Substitutions in a minibinder against a Pseudomonadota NAD-binding domain protein

The target is a 3-hydroxyisobutyrate dehydrogenase-like NAD-binding domain-containing protein from Pseudomonadota.

Target sequence: MSRARTGALAIMVGGEDDGFAKIEPVLRTMGSSIIRTGPVGTAHAMKALNNLVSAGGFLIGVEALLIGQKFGLDPSLMVDVLNVSTGMNNSTQKKLKQFVLSPRFDAGFGLDLMVKDLGIAPGVAKATDTTVPFSGLCLNLWSCARKALGRGQDHTALARFVELLAGTELTDGKARRET

Starting binder: SLSAADERKLRRLYEGWERIRNGDDDDDDDDDDDFFEVDPNGDPYRDMTIEDDDGEEIEVTVYLL

Computed backbone of the complex, before any changes:
């Protein structure tokens, strides 16, 4: 998948001020948007939390499409509406049509590794004494999906697990007679 | 100032970011150690240990988004 770079680079840095000062001149030659997260470790924590939000968005997006399809909505149309509405997220923009409705399930990142990476956020929650029941459910569902689907699947194949729970498969919105 | 080796690590991280955003690499898997890691959303990153003017080691993490 080849496309022209479409925007300025954004750079996230974790580390103390003197470490940043040493690398800043080089980073500025690459881009002007630099976000400092804090001390050592904070950039990794931020990425783990971003991955949690992304994983949750994928799950809820698939469930929403299944609800809508059973009600008579076209899932592809639903994605279009979500992308101009407050329900927009990374999955509605980059995954649901492209890999789930297509249904290629070949985004290029494995389900096994996704589940492993998602295991980082619970450690951060425990270390901060943060009660996170919704995140806990999300991580358990991703883990269940990996076990149910077997190893070697693409992470977008999680949608097939959600389809199993709902008792139906998503289609690309073409009128399908119940034959 | 930043050593040439450390500057090269940052430049290679940037080159990796460009390849990922272009979605293309002509199978030149030749050399080597990519000096960076990639997270699930394709954002390359690197942990670096650099030296201050007193020779003390300082750690930084850089993500390209």

All structures here are predicted, and every verdict on binding is computed from them rather than measured.

In round 1, with W17R+P40A, the binder is predicted to hold the target about as avidly as before. In its first helix, R17 keeps the tryptophan's contact with target L9 but loses target R5. In a binder loop, A40 gives up target N51 and F109, stays against M114 and D117, and adds a backbone hydrogen bond to D117, plausibly because alanine has the amide hydrogen that proline lacks. Gains and losses may cancel, and the starting design remains the incumbent.

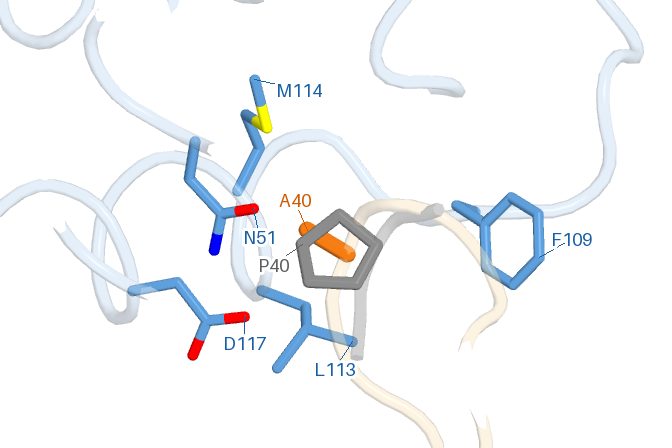
P40A, with the old side chain gray, the new one orange, and target N51, F109, L113, M114 and D117 blue. The close-ups each come from a single predicted structure, whose polar contacts are dashed; the text follows the consensus of the predictions, so the two can differ.

The modelled interface after W17R+P40A+V60L, in round 2, is more stable. Only V60L separates this variant from the previous one. On the binder's third strand, leucine keeps valine's contacts with target G19 and I23 and also reaches G15, so it probably fills space left open by the glycines. Binder V38 now meets target F109, and binder D39 hydrogen-bonds to target N51. All three substitutions pass into the new incumbent.

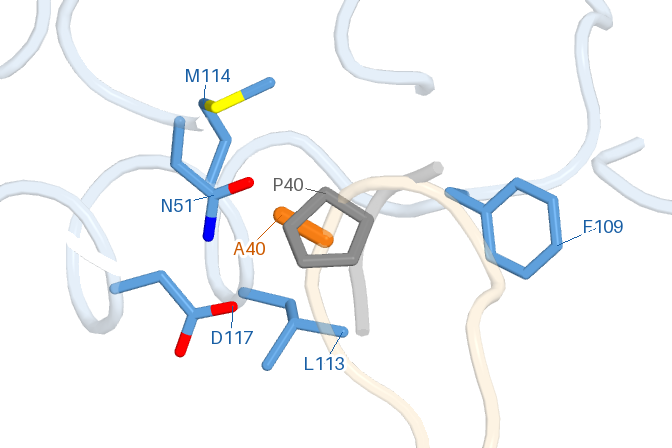
P40A beside target F109, L113, M114 and D117.

Round 3 examines D39Y+A40N+G42L, and predicted binding falls far below the incumbent's. Tyrosine removes the charge that paired binder D39 with target K47, while positions 40 and 42 both grow. The variant cannot be placed reliably, so a lost salt bridge and a crowded turn are only conjectures.

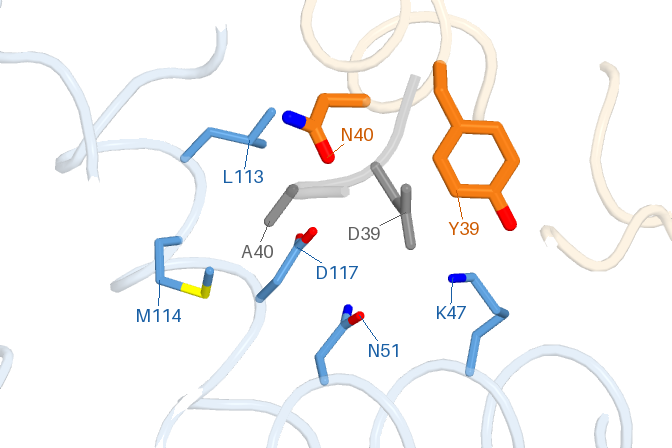
A40N and D39Y laid onto the earlier pose, near target K47, N51 and D117.

The computed outcome of D39W+A40L in round 4 is a large loss of engagement. Again the acid facing target K47 disappears, the alanine against target L113, M114 and D117 becomes bulkier, and no dependable arrangement emerges. Either change could be responsible.

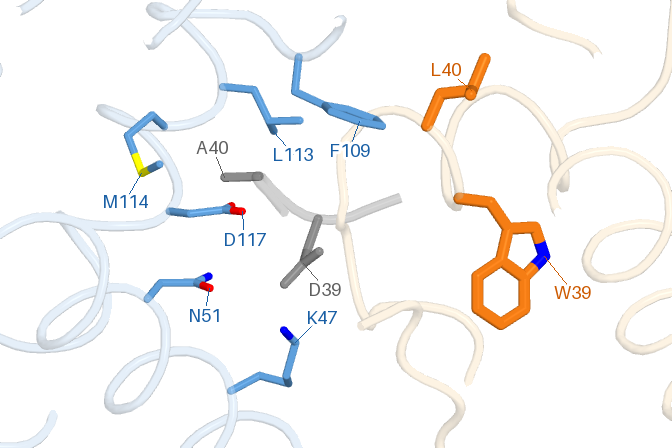
A40L and D39W laid onto the earlier pose, near target K47, M114 and D117.

With L10F+V38A+D39N in round 5, the binder is expected to bind far less avidly. In the incumbent, L10 nestles against target I23, V26 and L27, and V38 against target F109. Phenylalanine might overfill one site and alanine underfill the other, while asparagine cannot form a salt bridge, but the variant's placement is too uncertain to tell.

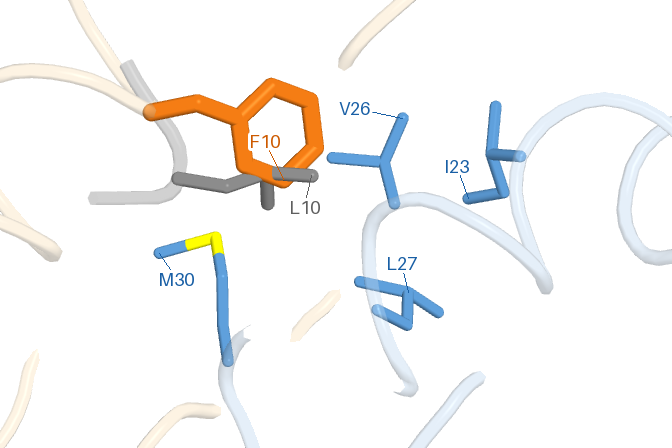
L10F among target I23, V26, L27 and M30.

After N41L+L60G in round 6, the predicted interface is much less stable. Leucine cannot reproduce the asparagine side chain's hydrogen bonding to target N51, and glycine strips away the side chain covering target G15, G19 and I23, perhaps loosening the strand too. There is no trustworthy complex in which to check this.

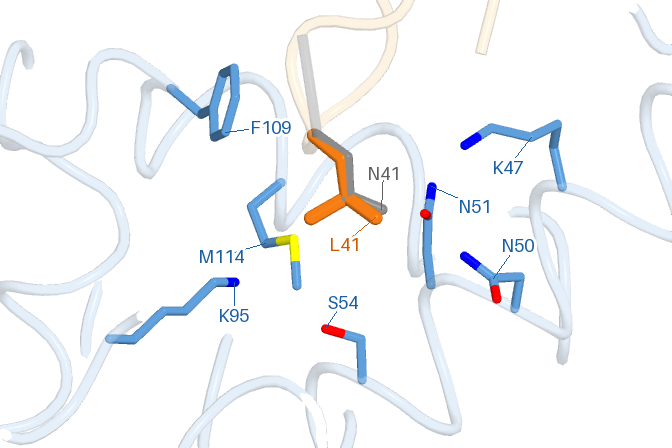
N41L near target K47, N51, S54 and K95.

Round 7 tests S1A+E7L, and the result is a large drop in computed binding. Alanine loses the hydrogen bond from binder S1 to target K22, while L7 lies against target V26 as the glutamate did. Farther off, binder D39 loses its bond to target N51. These modest changes do not fully explain the drop.

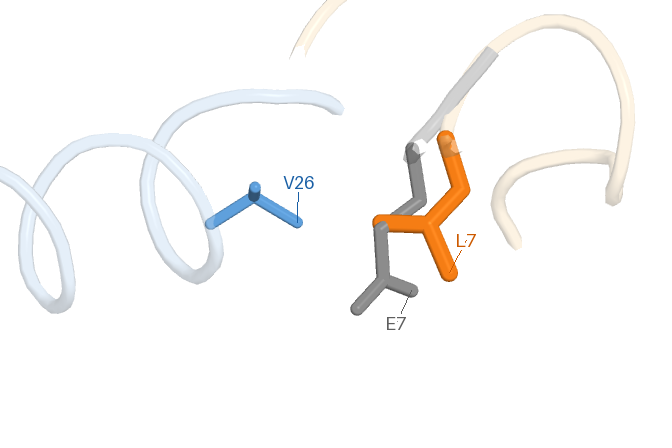
E7L beside target V26.

The predicted outcome of R21K+E51P+Y63F in round 8 is weaker engagement. Binder F63 keeps the backbone pairing with target M12 and the ring's packing, but without the hydroxyl it loses the hydrogen bond to target H44. Binder positions 21 and 51 hardly reach the target, although proline could disturb the second strand.

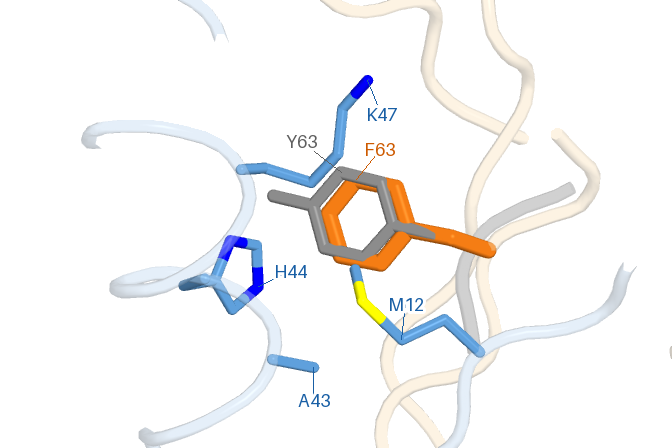
Y63F against target M12, A43, H44 and K47.

With N41E+Y45W in round 9, the binder is predicted to bind more avidly. The longer, charged E41 exchanges a hydrogen bond to target N51 for one to S54 and a salt bridge with K95. Binder W45 rests on target H44 as tyrosine did, offering a broader ring. The salt bridge is an attractive explanation, but neither substitution is tested alone. Both are carried forward in the new incumbent.

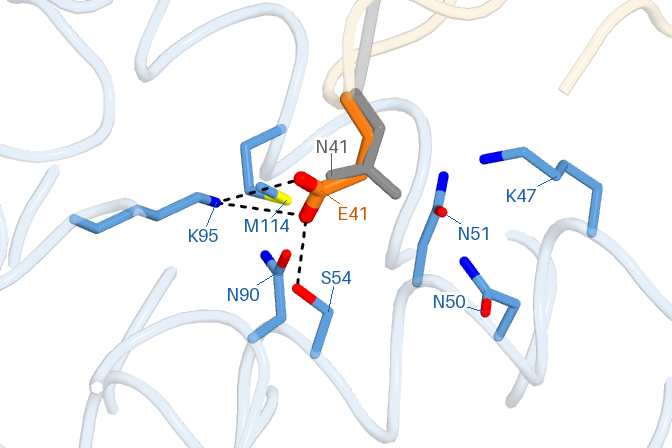
N41E near target N51, S54 and K95.

The modelled interface after W45Y+E51P+Y63F, in round 10, is less stable. Binder Y45 still touches target H44, but F63 again lacks the hydrogen bond to it. The echo of round 8 suggests that the hydroxyl matters, though E51P accompanies both losses and could equally contribute.

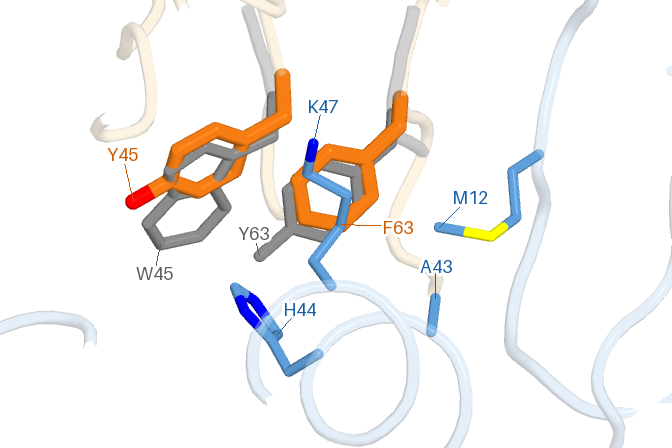
Y63F and W45Y around target M12, H44 and K47.

Round 11 examines D52S+D53I+L65M, and predicted binding falls below the incumbent's. Isoleucine removes the salt bridge from binder D53 to target K22. At the binder's C terminus, methionine preserves the backbone bond to target A10 but no longer leans on target K47. Both lost lysine contacts may count.

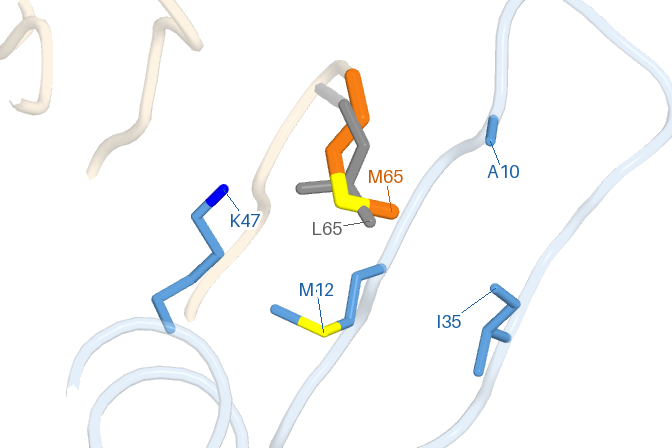
L65M beside target A10, M12, I35 and K47.

The computed outcome of I58L+E59P in round 12 is essentially unchanged engagement. Binder L58 covers target D18 and G19 as isoleucine did, and P59 settles against target V40, which the glutamate only grazed. This end of the third strand seems tolerant, and the incumbent stays.

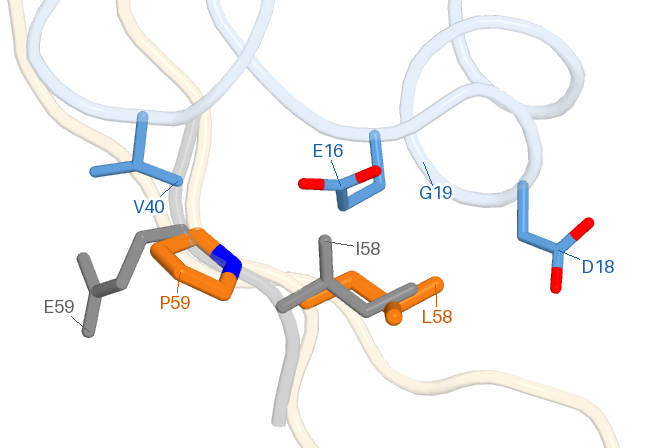
I58L and E59P near target E16, D18, G19 and V40.

With S1W+R21N in round 13, the binder is expected to bind much less avidly. Binder position 21 has no lasting contact either way, while position 1 moves from skimming target K22 to brushing the target's N terminus. Binder L2 and L10 lose target I23, and binder E7 loses target V26. New contacts, such as binder L13 on target I23, suggest a helix that has repacked less favorably.

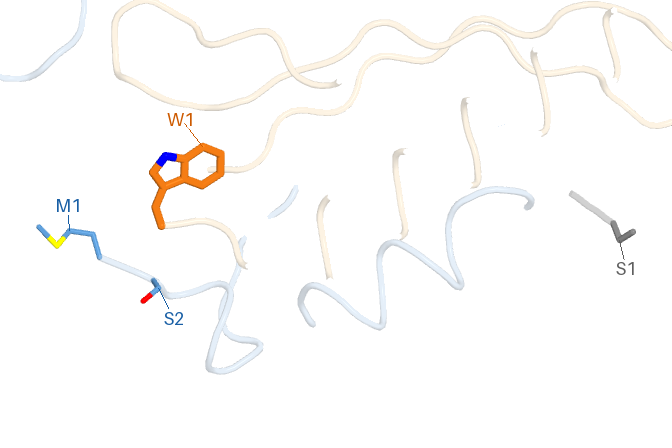
S1W near target M1 and S2, with the old binder laid onto the new pose.

After A40Y+Y63Q in round 14, the predicted interface is far less stable, and the binder shifts. Its Y40 reaches target S54, F109 and H155 but abandons the backbone bond to D117. Binder Q63 loses the ring's packing on target M12, A43, H44 and K47, and its backbone pairs with A10 instead of M12. Either disruption might drive the movement.

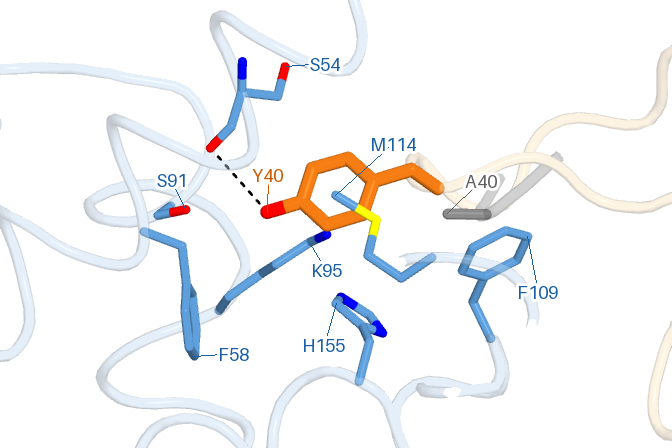
A40Y near target S54, F109, M114 and H155, with the old binder laid onto the new pose.

Round 15 tests A40P+E41N+W45Y, and the result is a large loss of computed binding. Restoring these starting residues removes the backbone bond to target D117 and the links to target S54 and K95. The recovered hydrogen bond from binder N41 to target N51 apparently cannot compensate.

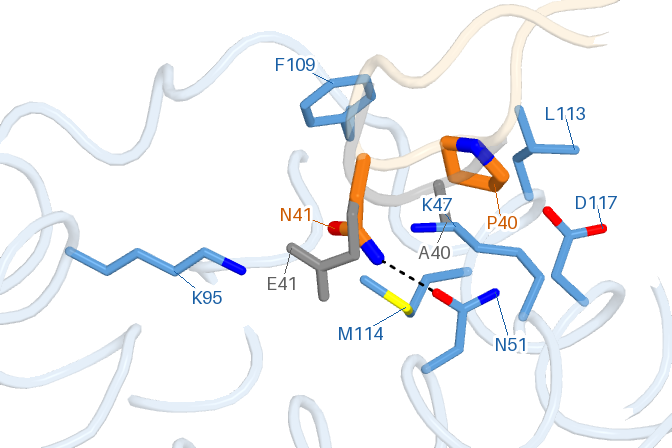
A40P and E41N among target N51, K95, F109 and D117.

The predicted outcome of V38M+D39N+E41D in round 16 is much weaker engagement. Binder M38 scarcely meets target F109, N39 loses target K47 and N51, and the binder moves, shedding several helix contacts. Its D41 still pairs with target K95, so that bridge alone is insufficient. Every variant replacing D39 has fared badly, although always with other substitutions present.

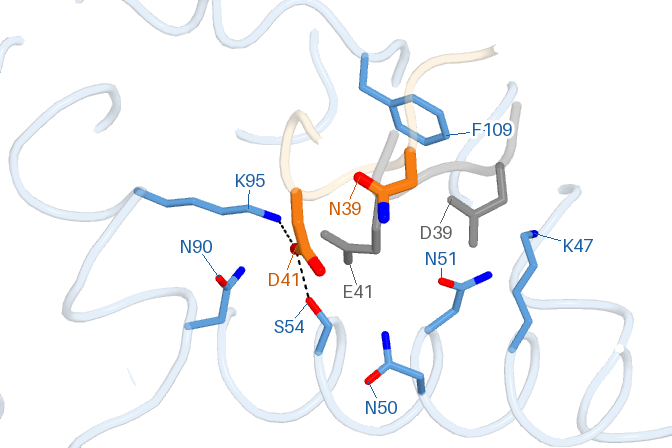
E41D and D39N near target K47, N51, N90 and K95.

With R21K+E41D+I58L in round 17, the binder is predicted to bind about as before, and the incumbent is retained. The shorter D41 trades target S54 and K95 for a hydrogen bond to N50 and a salt bridge with K47. Binder K21 picks up target R5, and L58 keeps the existing contacts. Position 41 thus seems to accept either acid, which points toward positions 38 and 39 in round 16.

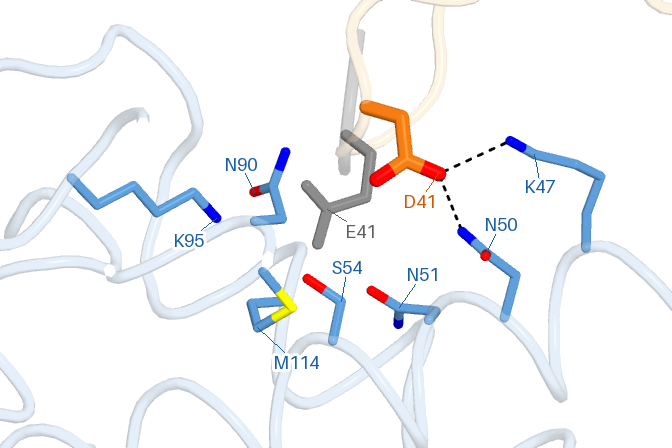
E41D near target K47, N50, S54 and K95.

The modelled interface after A40P+I58L, in round 18, is far less stable. Proline touches target N51 and F109 but forfeits L113 and the backbone bond to D117, while binder V38 loses target F109. Since I58L was tolerated in two other combinations, proline is the likelier cause. Yet the reverse exchange brought no gain in round 1, so its effect may depend on the surrounding sequence or have been masked by W17R.

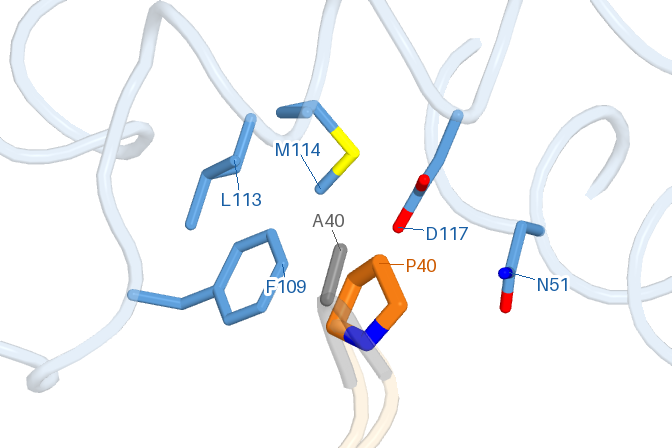
A40P beside target N51, F109, L113, M114 and D117.

The best design is the incumbent from round 9, which carries W17R+P40A+N41E+Y45W+V60L. Its interface is confidently modelled, and its predicted binding is far better than the starting design's.

Final binder: SLSAADERKLRRLYEGRERIRNGDDDDDDDDDDDFFEVDAEGDPWRDMTIEDDDGEEIELTVYLL

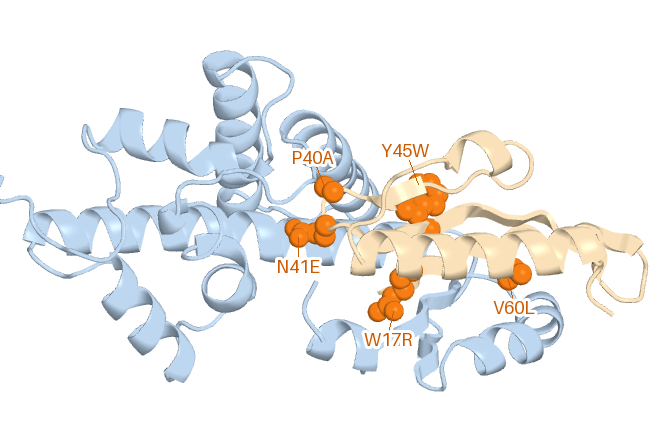
The final complex, with the target pale blue, the binder pale orange and side chains that differ from the start as orange spheres.

The predictions favor a binder whose third strand pairs with the target backbone, through T61, Y63 and L65 to target G14, M12 and A10. The clearest side-chain preference is leucine over valine at binder position 60, reaching across target G15, G19 and I23. The best models also keep tyrosine at 63 and an aromatic ring at 45 against target H44, an acid at 53 for target K22, and helix residue L10 on the hydrophobic patch at target I23, V26 and L27.

Around the binder's turn, they favor aspartate at 39 for target K47, a small residue with a free backbone amide at 40 for target D117, and an acid at 41 within reach of target K95 or K47. Binder positions 58 and 59 appear more forgiving. With the caution that these changes came in combinations, the predictions argue against proline or bulk at 40, neutralizing 39, stripping the side chain at 60 or the ring at 63, and making the binder's N-terminal polar residues hydrophobic.